# Minibinder substitutions against a DinB-like domain-containing protein

Target sequence: MIQSNISLETLLQSLQATRHALLSEVETLNDTDVNIRPRRDKWSIIQIMHHLHLVEQSITSALVYALQKREGKFVPFKDLQLTLDRTYKREAPQQMQPTETLMKKQHGIQLLEHSRQELLHTLHSIIDEKELCQNSLKHSIFQELSLYQWIQFLDLHEQRHLTQLKEAKHAILQR

Starting minibinder: MSRSDDDIFSDRTLFRYLSFLVKQLGDDPDLARRFRSFIRNYDSYSDDERYRILLELFEEAVEKLLSGLAI

The predicted pose of the binder on its target:
Amino acid sequence: MIQSNISLETLLQSLQATRHALLSEVETLNDTDVNIRPRRDKWSIIQIMHHLHLVEQSITSALVYALQKREGKFVPFKDLQLTLDRTYKREAPQQMQPTETLMKKQHGIQLLEHSRQELLHTLHSIIDEKELCQNSLKHSIFQELSLYQWIQFLDLHEQRHLTQLKEAKHAILQR
Amino acid sequence: MSRSDDDIFSDRTLFRYLSFLVKQLGDDPDLARRFRSFIRNYDSYSDDERYRILLELFEEAVEKLLSGLAI
Repeated sequence: MIQSNISLETLLQSLQATRHALLSEVETLNDTDVNIRPRRDKWSIIQIMHHLHLVEQSITSALVYALQKREGKFVPFKDLQLTLDRTYKREAPQQMQPTETLMKKQHGIQLLEHSRQELLHTLHSIIDEKELCQNSLKHSIFQELSLYQWIQFLDLHEQRHLTQLKEAKHAILQR
Repeated sequence: MSRSDDDIFSDRTLFRYLSFLVKQLGDDPDLARRFRSFIRNYDSYSDDERYRILLELFEEAVEKLLSGLAI
């Protein structure tokens, strides 16, 4: 924020736009479509949605912890563009693996709506936005990110998976 | 307007997030055992003990979760 042209309001608008694009992609799909894996080694669309929910809820939980403890520090702005680079691949860790159980599309949408509302509730509870830049959490790839950049990471991560979801949709609809 | 900070820091809210984290860390038998023990003995703790134990478990769960979060 202080070292960036991006405001929290602009970041929240980007989160909403990314989510809107994702929900628009699945609007015309039925429950069968969203549960088809395009290949045995690829996630179905509902699994991608469930993974996004798990990551968002996990980041929200970590933000709540960081806001409660206030033990983080100012850290320099990091370039997060690697998040969008799909040639850089890491398997999702076990705690972020989506369910193998079939799920109705509407239930996947409800999970995404729920984790988004939890995130927004947490962010709206912050009295002083400077804390987003003055507090931090360790990140496995970027070493340590401000809370602000954790939210940026969440958005970029969802954009990465939106691209994956579009590919899965294309594969399913070509059948 | 209500005091939103009180809502996110309430014991109920912290407990809900801890429950989510423990479920996601399902392969951690020590954390799961300690969470179950906390639940089992909940009524025997004072309010200060409940809050302290809740935060200790929450800190550990967040640290374990974020150490594996990559993409």

All structures and binding effects described here came from computation rather than measurement.

## Y17H

Y17, in the binder's first helix, packed against target T60, S61 and V64 and hydrogen-bonded to E118. Histidine was computed to be favorable, and this variant became the incumbent. H17 gave up target T60 and E118 but kept the other packing and gained a hydrogen bond to S61, while binder L69 picked up target F153. The shorter, polar ring probably suited the nearby serine hydroxyl.

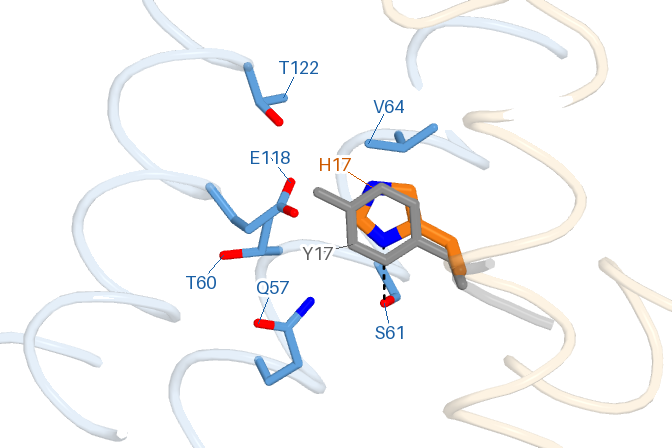
Y17H near target S61, V64 and E118, with the old side chain gray, the new one orange and target residues blue. Only one of the repeated predictions is pictured each time, with dashes for its possible hydrogen bonds; a bond that most other predictions lack is treated as absent in the text.

## Q24R

Binder Q24 hydrogen-bonded to the backbone of target Q95. Arginine was computed to be neutral and was not kept. R24 retained that bond, added one to the target Q97 backbone and packed on L54 and Q95. The cost of ordering a long, flexible side chain may have offset these gains.

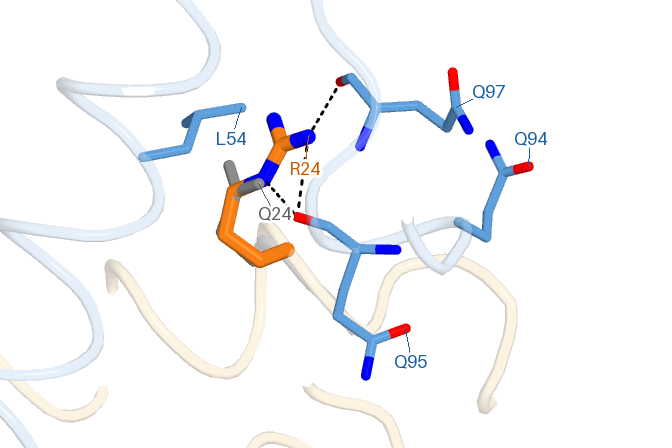
Q24R beside target L54, Q95 and Q97.

## I8A/L14N/L66Q

Binder I8 rested on target T122 and S125, L14 grazed target V64, and L66 packed against target A62 and W150. The combination was computed to make little difference, so the incumbent stayed. A8 kept only glancing contact, N14 hydrogen-bonded to target Q68, and Q66 bonded to the target K138 backbone. These new bonds perhaps balanced the lost packing and the backbone bonds lost by binder L65 and L69.

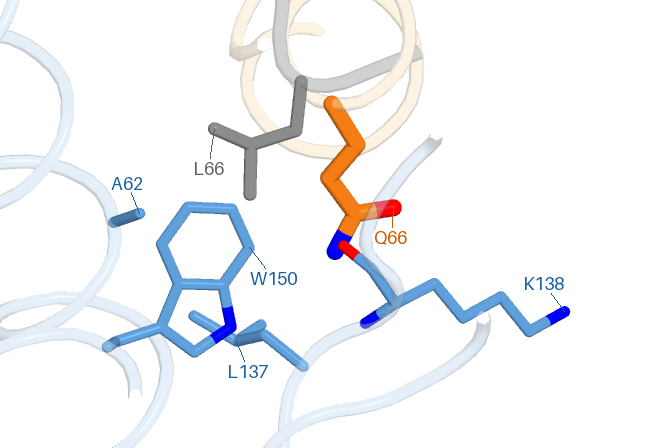
L66Q among target A62, L137, K138 and W150.

## F9H/Y51F/L65F

Binder F9 lay against target L67 and Q68, and Y51 hydrogen-bonded to that same glutamine. Binder L65 packed on target S58, Q95 and M96, with a backbone bond to Q95. This variant was computed to be unfavorable and was dropped. H9 gained a hydrogen bond to target Q68, but F51, lacking a hydroxyl, lost its own. F65 kept the packing without the backbone bond. Either loss could have contributed.

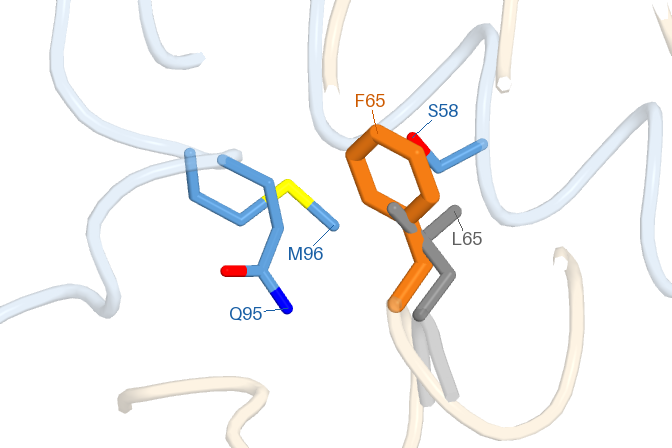
L65F against target S58, Q95 and M96.

## F20S/Q24T/E59S

Binder F20 covered target L54, Q57 and S58, and Q24 bonded to the target Q95 backbone. Binder E59 packed on and hydrogen-bonded to target Y65, close to the like-charged E71. Together the substitutions were computed to be strongly unfavorable. S20 only brushed target Q57, T24 lost the backbone bond, and S59 preserved the contacts with target Y65. Removing the aromatic cover was a plausible cause, though it was not tested alone.

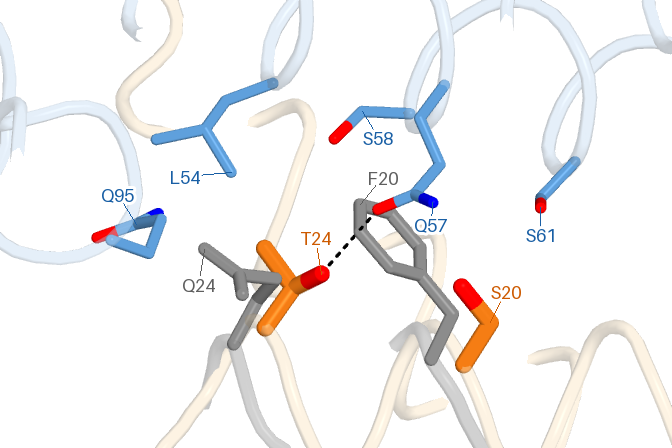
F20S and Q24T near target L54, Q57, S58 and Q95.

## Q24S/E59K/L66N

This variant altered binder Q24, which bonded to target Q95; E59, which sat by target Y65 and E71; and L66, which packed on target A62 and W150. The computed effect was unfavorable. K59 formed a salt bridge with target E71 but lost the bond to Y65, while N66 traded target A62 for K138. S24 hardly reached target Q95, and binder L65 lost hold of it too. The charge pairing apparently could not cover these losses.

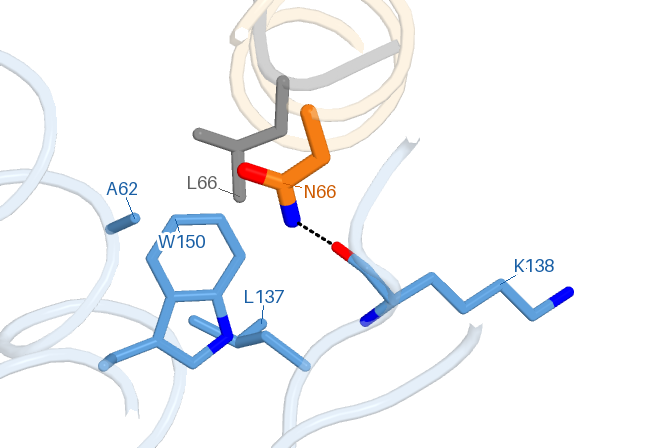
L66N among target A62, L137, K138 and W150.

## L14F/E59R/L69F

Binder L14 skimmed target V64, and E59 bonded to target Y65. Binder L69 nestled among target V55, M96, W150 and F153, its backbone bonded to S140. The set was computed to be neutral and was not adopted. F14 packed on target V64 and Q68, F69 added target I59, and R59 stayed on target Y65 without a hydrogen bond. The hydrophobic pocket seemed able to hold a ring, with no net gain for this combination.

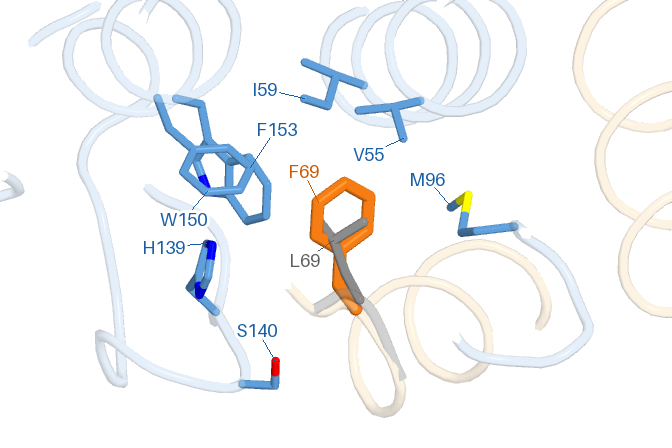
F69, from L69F, among target V55, I59, M96, W150 and F153.

## F9L/F20L/Y51R

Three binder aromatics were replaced: F9 on target L67 and Q68, F20 on target L54, Q57 and S58, and Y51 on target Q68. The result was computed to be unfavorable. L9 touched only target Q68 and L20 only target Q57, while R51 kept the hydrogen bond without the packing. Reduced surface coverage probably outweighed the new contacts made by binder I8 and Q24.

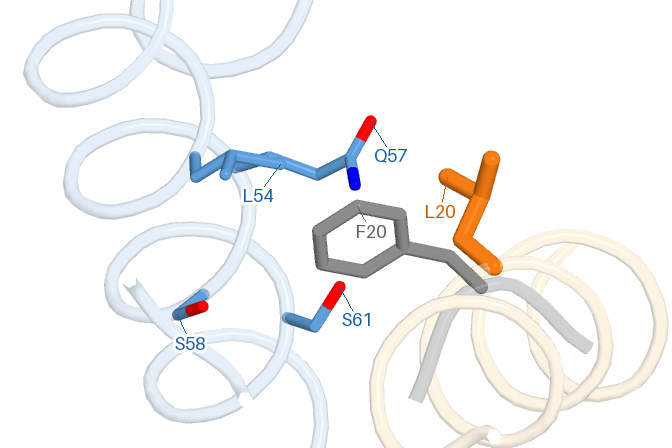
F20L beside target L54, Q57 and S58.

## G68L

Binder G68, at the end of the third helix, made only glancing contact with target P93 and Q95. Leucine was computed to be neutral, leaving the incumbent in place. L68 packed on both residues, but binder L65 lost target Q95 and binder L69 lost target F153. The added bulk seemed to displace about as much as it supplied.

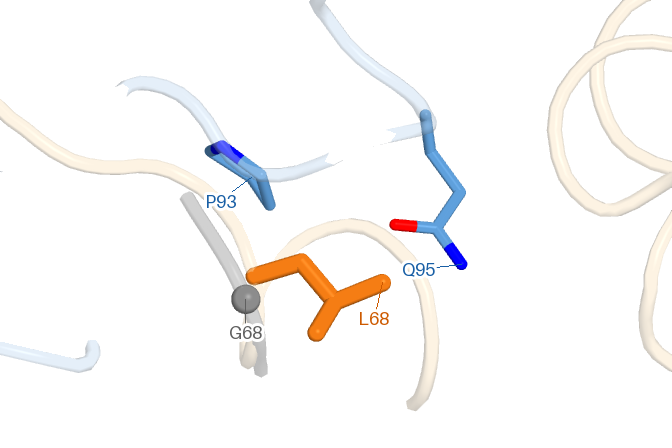
G68L next to target P93 and Q95.

## L21K/A70L/I71V

Binder L21 packed on target S61, and A70 lightly touched several target residues, including P93, I141 and F153. The binder's terminal I71 sat among target L82, T83, Y88, I141 and R160. These substitutions were computed to be strongly unfavorable, and the model could not place the binder reliably. Burying a charge at position 21 or crowding the tail were possible causes, but there were no trustworthy contacts to check.

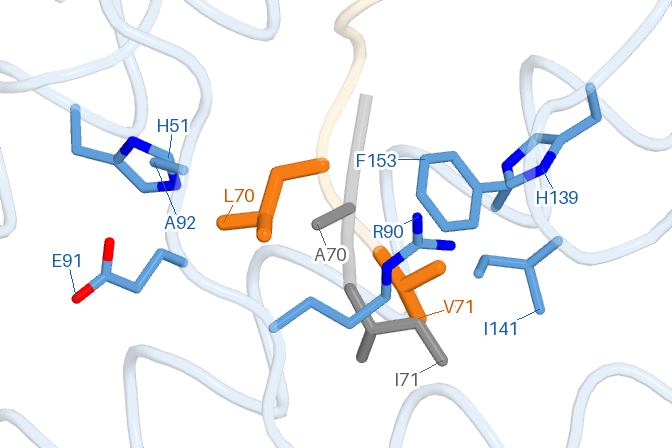
I71V and A70L with target R90, H139, I141 and F153.

## I8D/H17F/L65A

Binder I8 contacted target T122 and S125, H17 bonded to target S61, and L65 lay against target S58, Q95 and M96. The computed outcome was strongly unfavorable, with no dependable binding arrangement. Phenylalanine could not supply histidine's hydrogen bond, alanine offered little packing, and aspartate put a charge in place of a nonpolar contact. Which of these mattered remained unresolved.

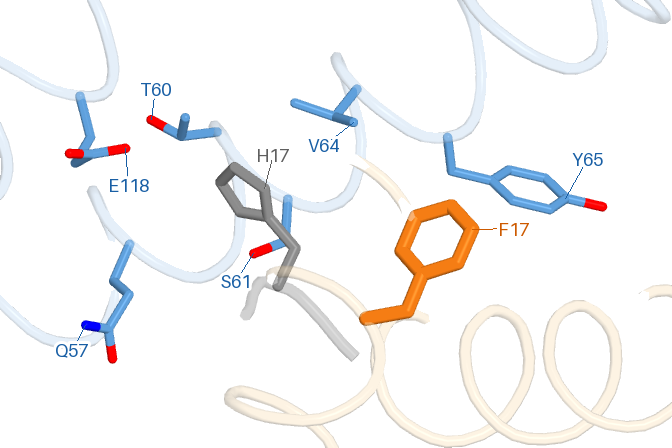
H17F near target S61, V64 and E118.

## F58H

F58, in the binder's third helix, packed against target S61, V64 and Y65. On its own, histidine was computed to be unfavorable. H58 hydrogen-bonded to the target S61 backbone but packed only on Y65. This patch probably needed a broad nonpolar ring more than another polar partner.

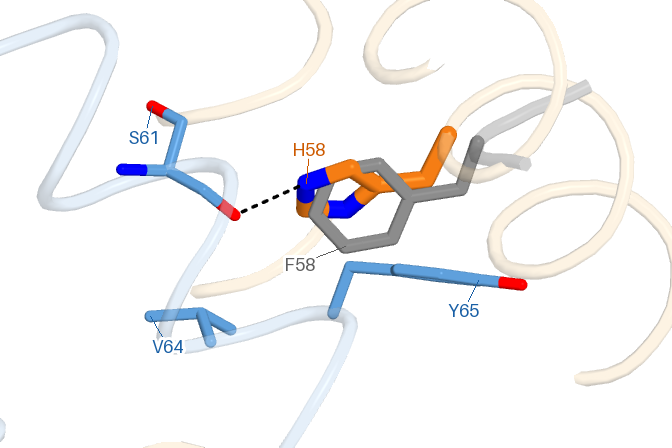
F58H against target S61, V64 and Y65.

## R16H/F20H/Y51R

Binder R16 formed a salt bridge with target E118, F20 spanned target L54, Q57 and S58, and Y51 engaged target Q68. Computation rated the variant strongly unfavorable. H16 made only a hydrogen bond to target E118, H20 retained only target Q57, and R51 bonded to target Q68 without packing. Losing the charge pair probably compounded the thinner packing.

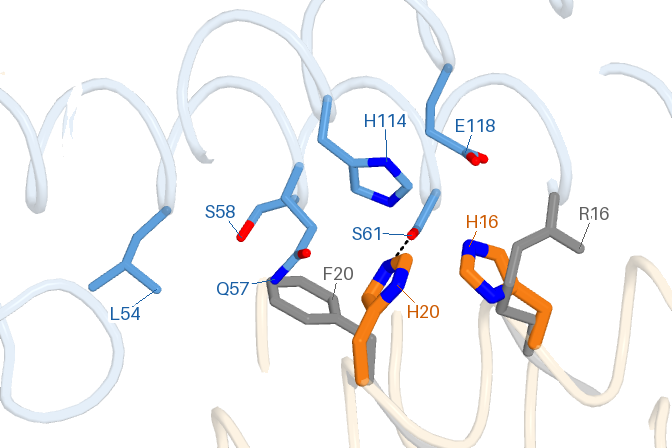
F20H and R16H near target L54, Q57, S58 and E118.

## Q24K/L69I/I71F

Binder Q24 bonded to the target Q95 backbone, L69 filled the pocket around target W150, and I71 packed near target Y88 and I141. The trio was computed to be unfavorable. F71 gained target F142, F153 and a backbone bond to H161, but I69 lost target V55 and W150. Binder K24 and L65 both lacked their bonds to target Q95. Extra contacts at the tip apparently did not make up for a poorer fit nearby.

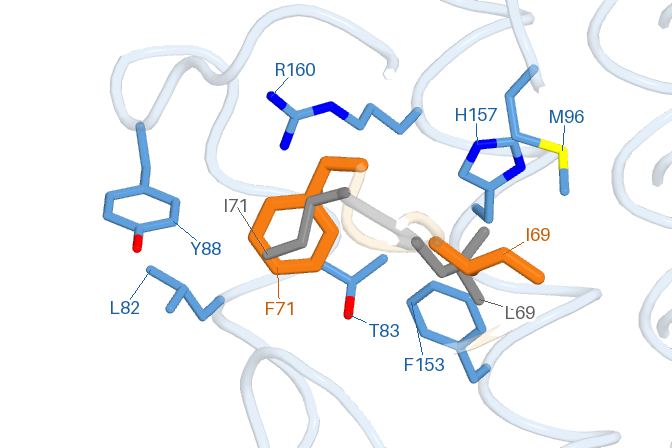
I71F and L69I among target Y88, M96, F153 and R160.

## D7S/I8L/L55M

In the binder's N-terminal loop, D7 had no consistent partner and I8 packed on target T122 and S125. Binder L55 only grazed target Y65, Q68 and K69. This combination was computed to be favorable and became the incumbent.

The loop rearranged: L8 left the old patch, and S7 and the backbones of L8 and F9 all hydrogen-bonded to target Q68. Binder F9 and Y51 stopped packing on that glutamine, with F9 gaining target V64. M55 packed against all three residues that leucine had grazed. Satisfying the polar glutamine and filling the adjacent space probably helped, although no single substitution could be credited.

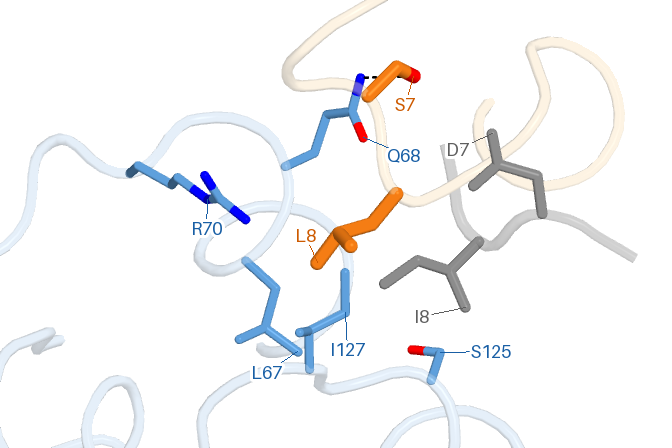
I8L and D7S near target L67, Q68 and S125, with the old binder laid onto the new pose.

## G68L, repeated

Binder G68 still only skirted target P93 and Q95. On the new incumbent, leucine was again computed to be neutral and was not kept. L68 packed on both, and binder F9 and L69 gained target S125 and I59, respectively. Binder L65 once more lost target Q95, suggesting the same trade as before.

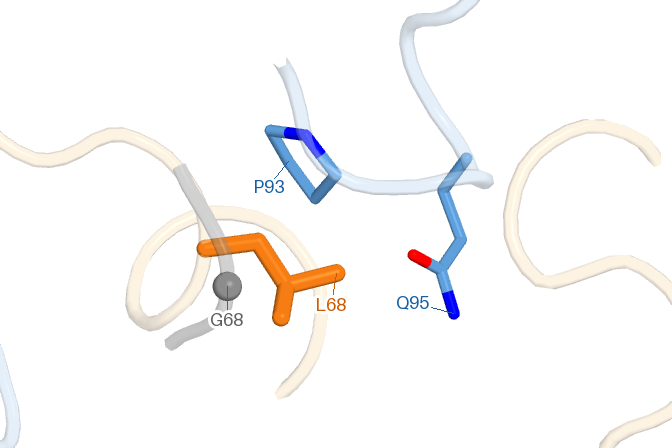
G68L beside target P93 and Q95.

## The resulting design

The best design carried D7S/I8L/Y17H/L55M. It was computed to be far more favorable than the start, with a confidently modelled interface.

Final sequence: MSRSDDSLFSDRTLFRHLSFLVKQLGDDPDLARRFRSFIRNYDSYSDDERYRILMELFEEAVEKLLSGLAI

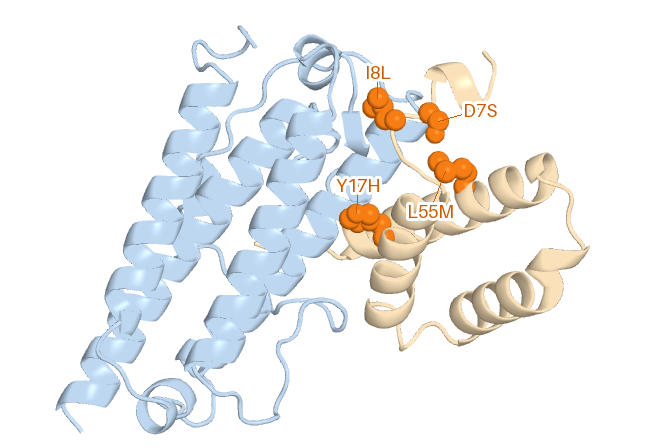
The final complex, with the target pale blue, the binder pale orange and side chains that differ from the start as orange spheres.

## What this target wants

The predictions favored histidine at binder position 17, bonding to target S61, and phenylalanine at 58, covering target V64 and Y65. Both were supported by single substitutions. Evidence from combinations favored hydrogen bonds from binder residues 7–9 and Y51 to target Q68, methionine at 55, and binder R16 paired with target E118.

Large nonpolar side chains carried much of the remaining modelled interface: binder F9 on target L67, F20 on target L54, L65 on target M96, L69 on target W150, and I71 on target Y88. Every variant replacing binder F9, F20, Y51, L65 or I71 was computed to be unfavorable, though always alongside other changes.

The predictions argued against shrinking these anchors or trading aromatic packing for a polar contact. Longer side chains at binder positions 24 and 68 added contacts without any computed benefit.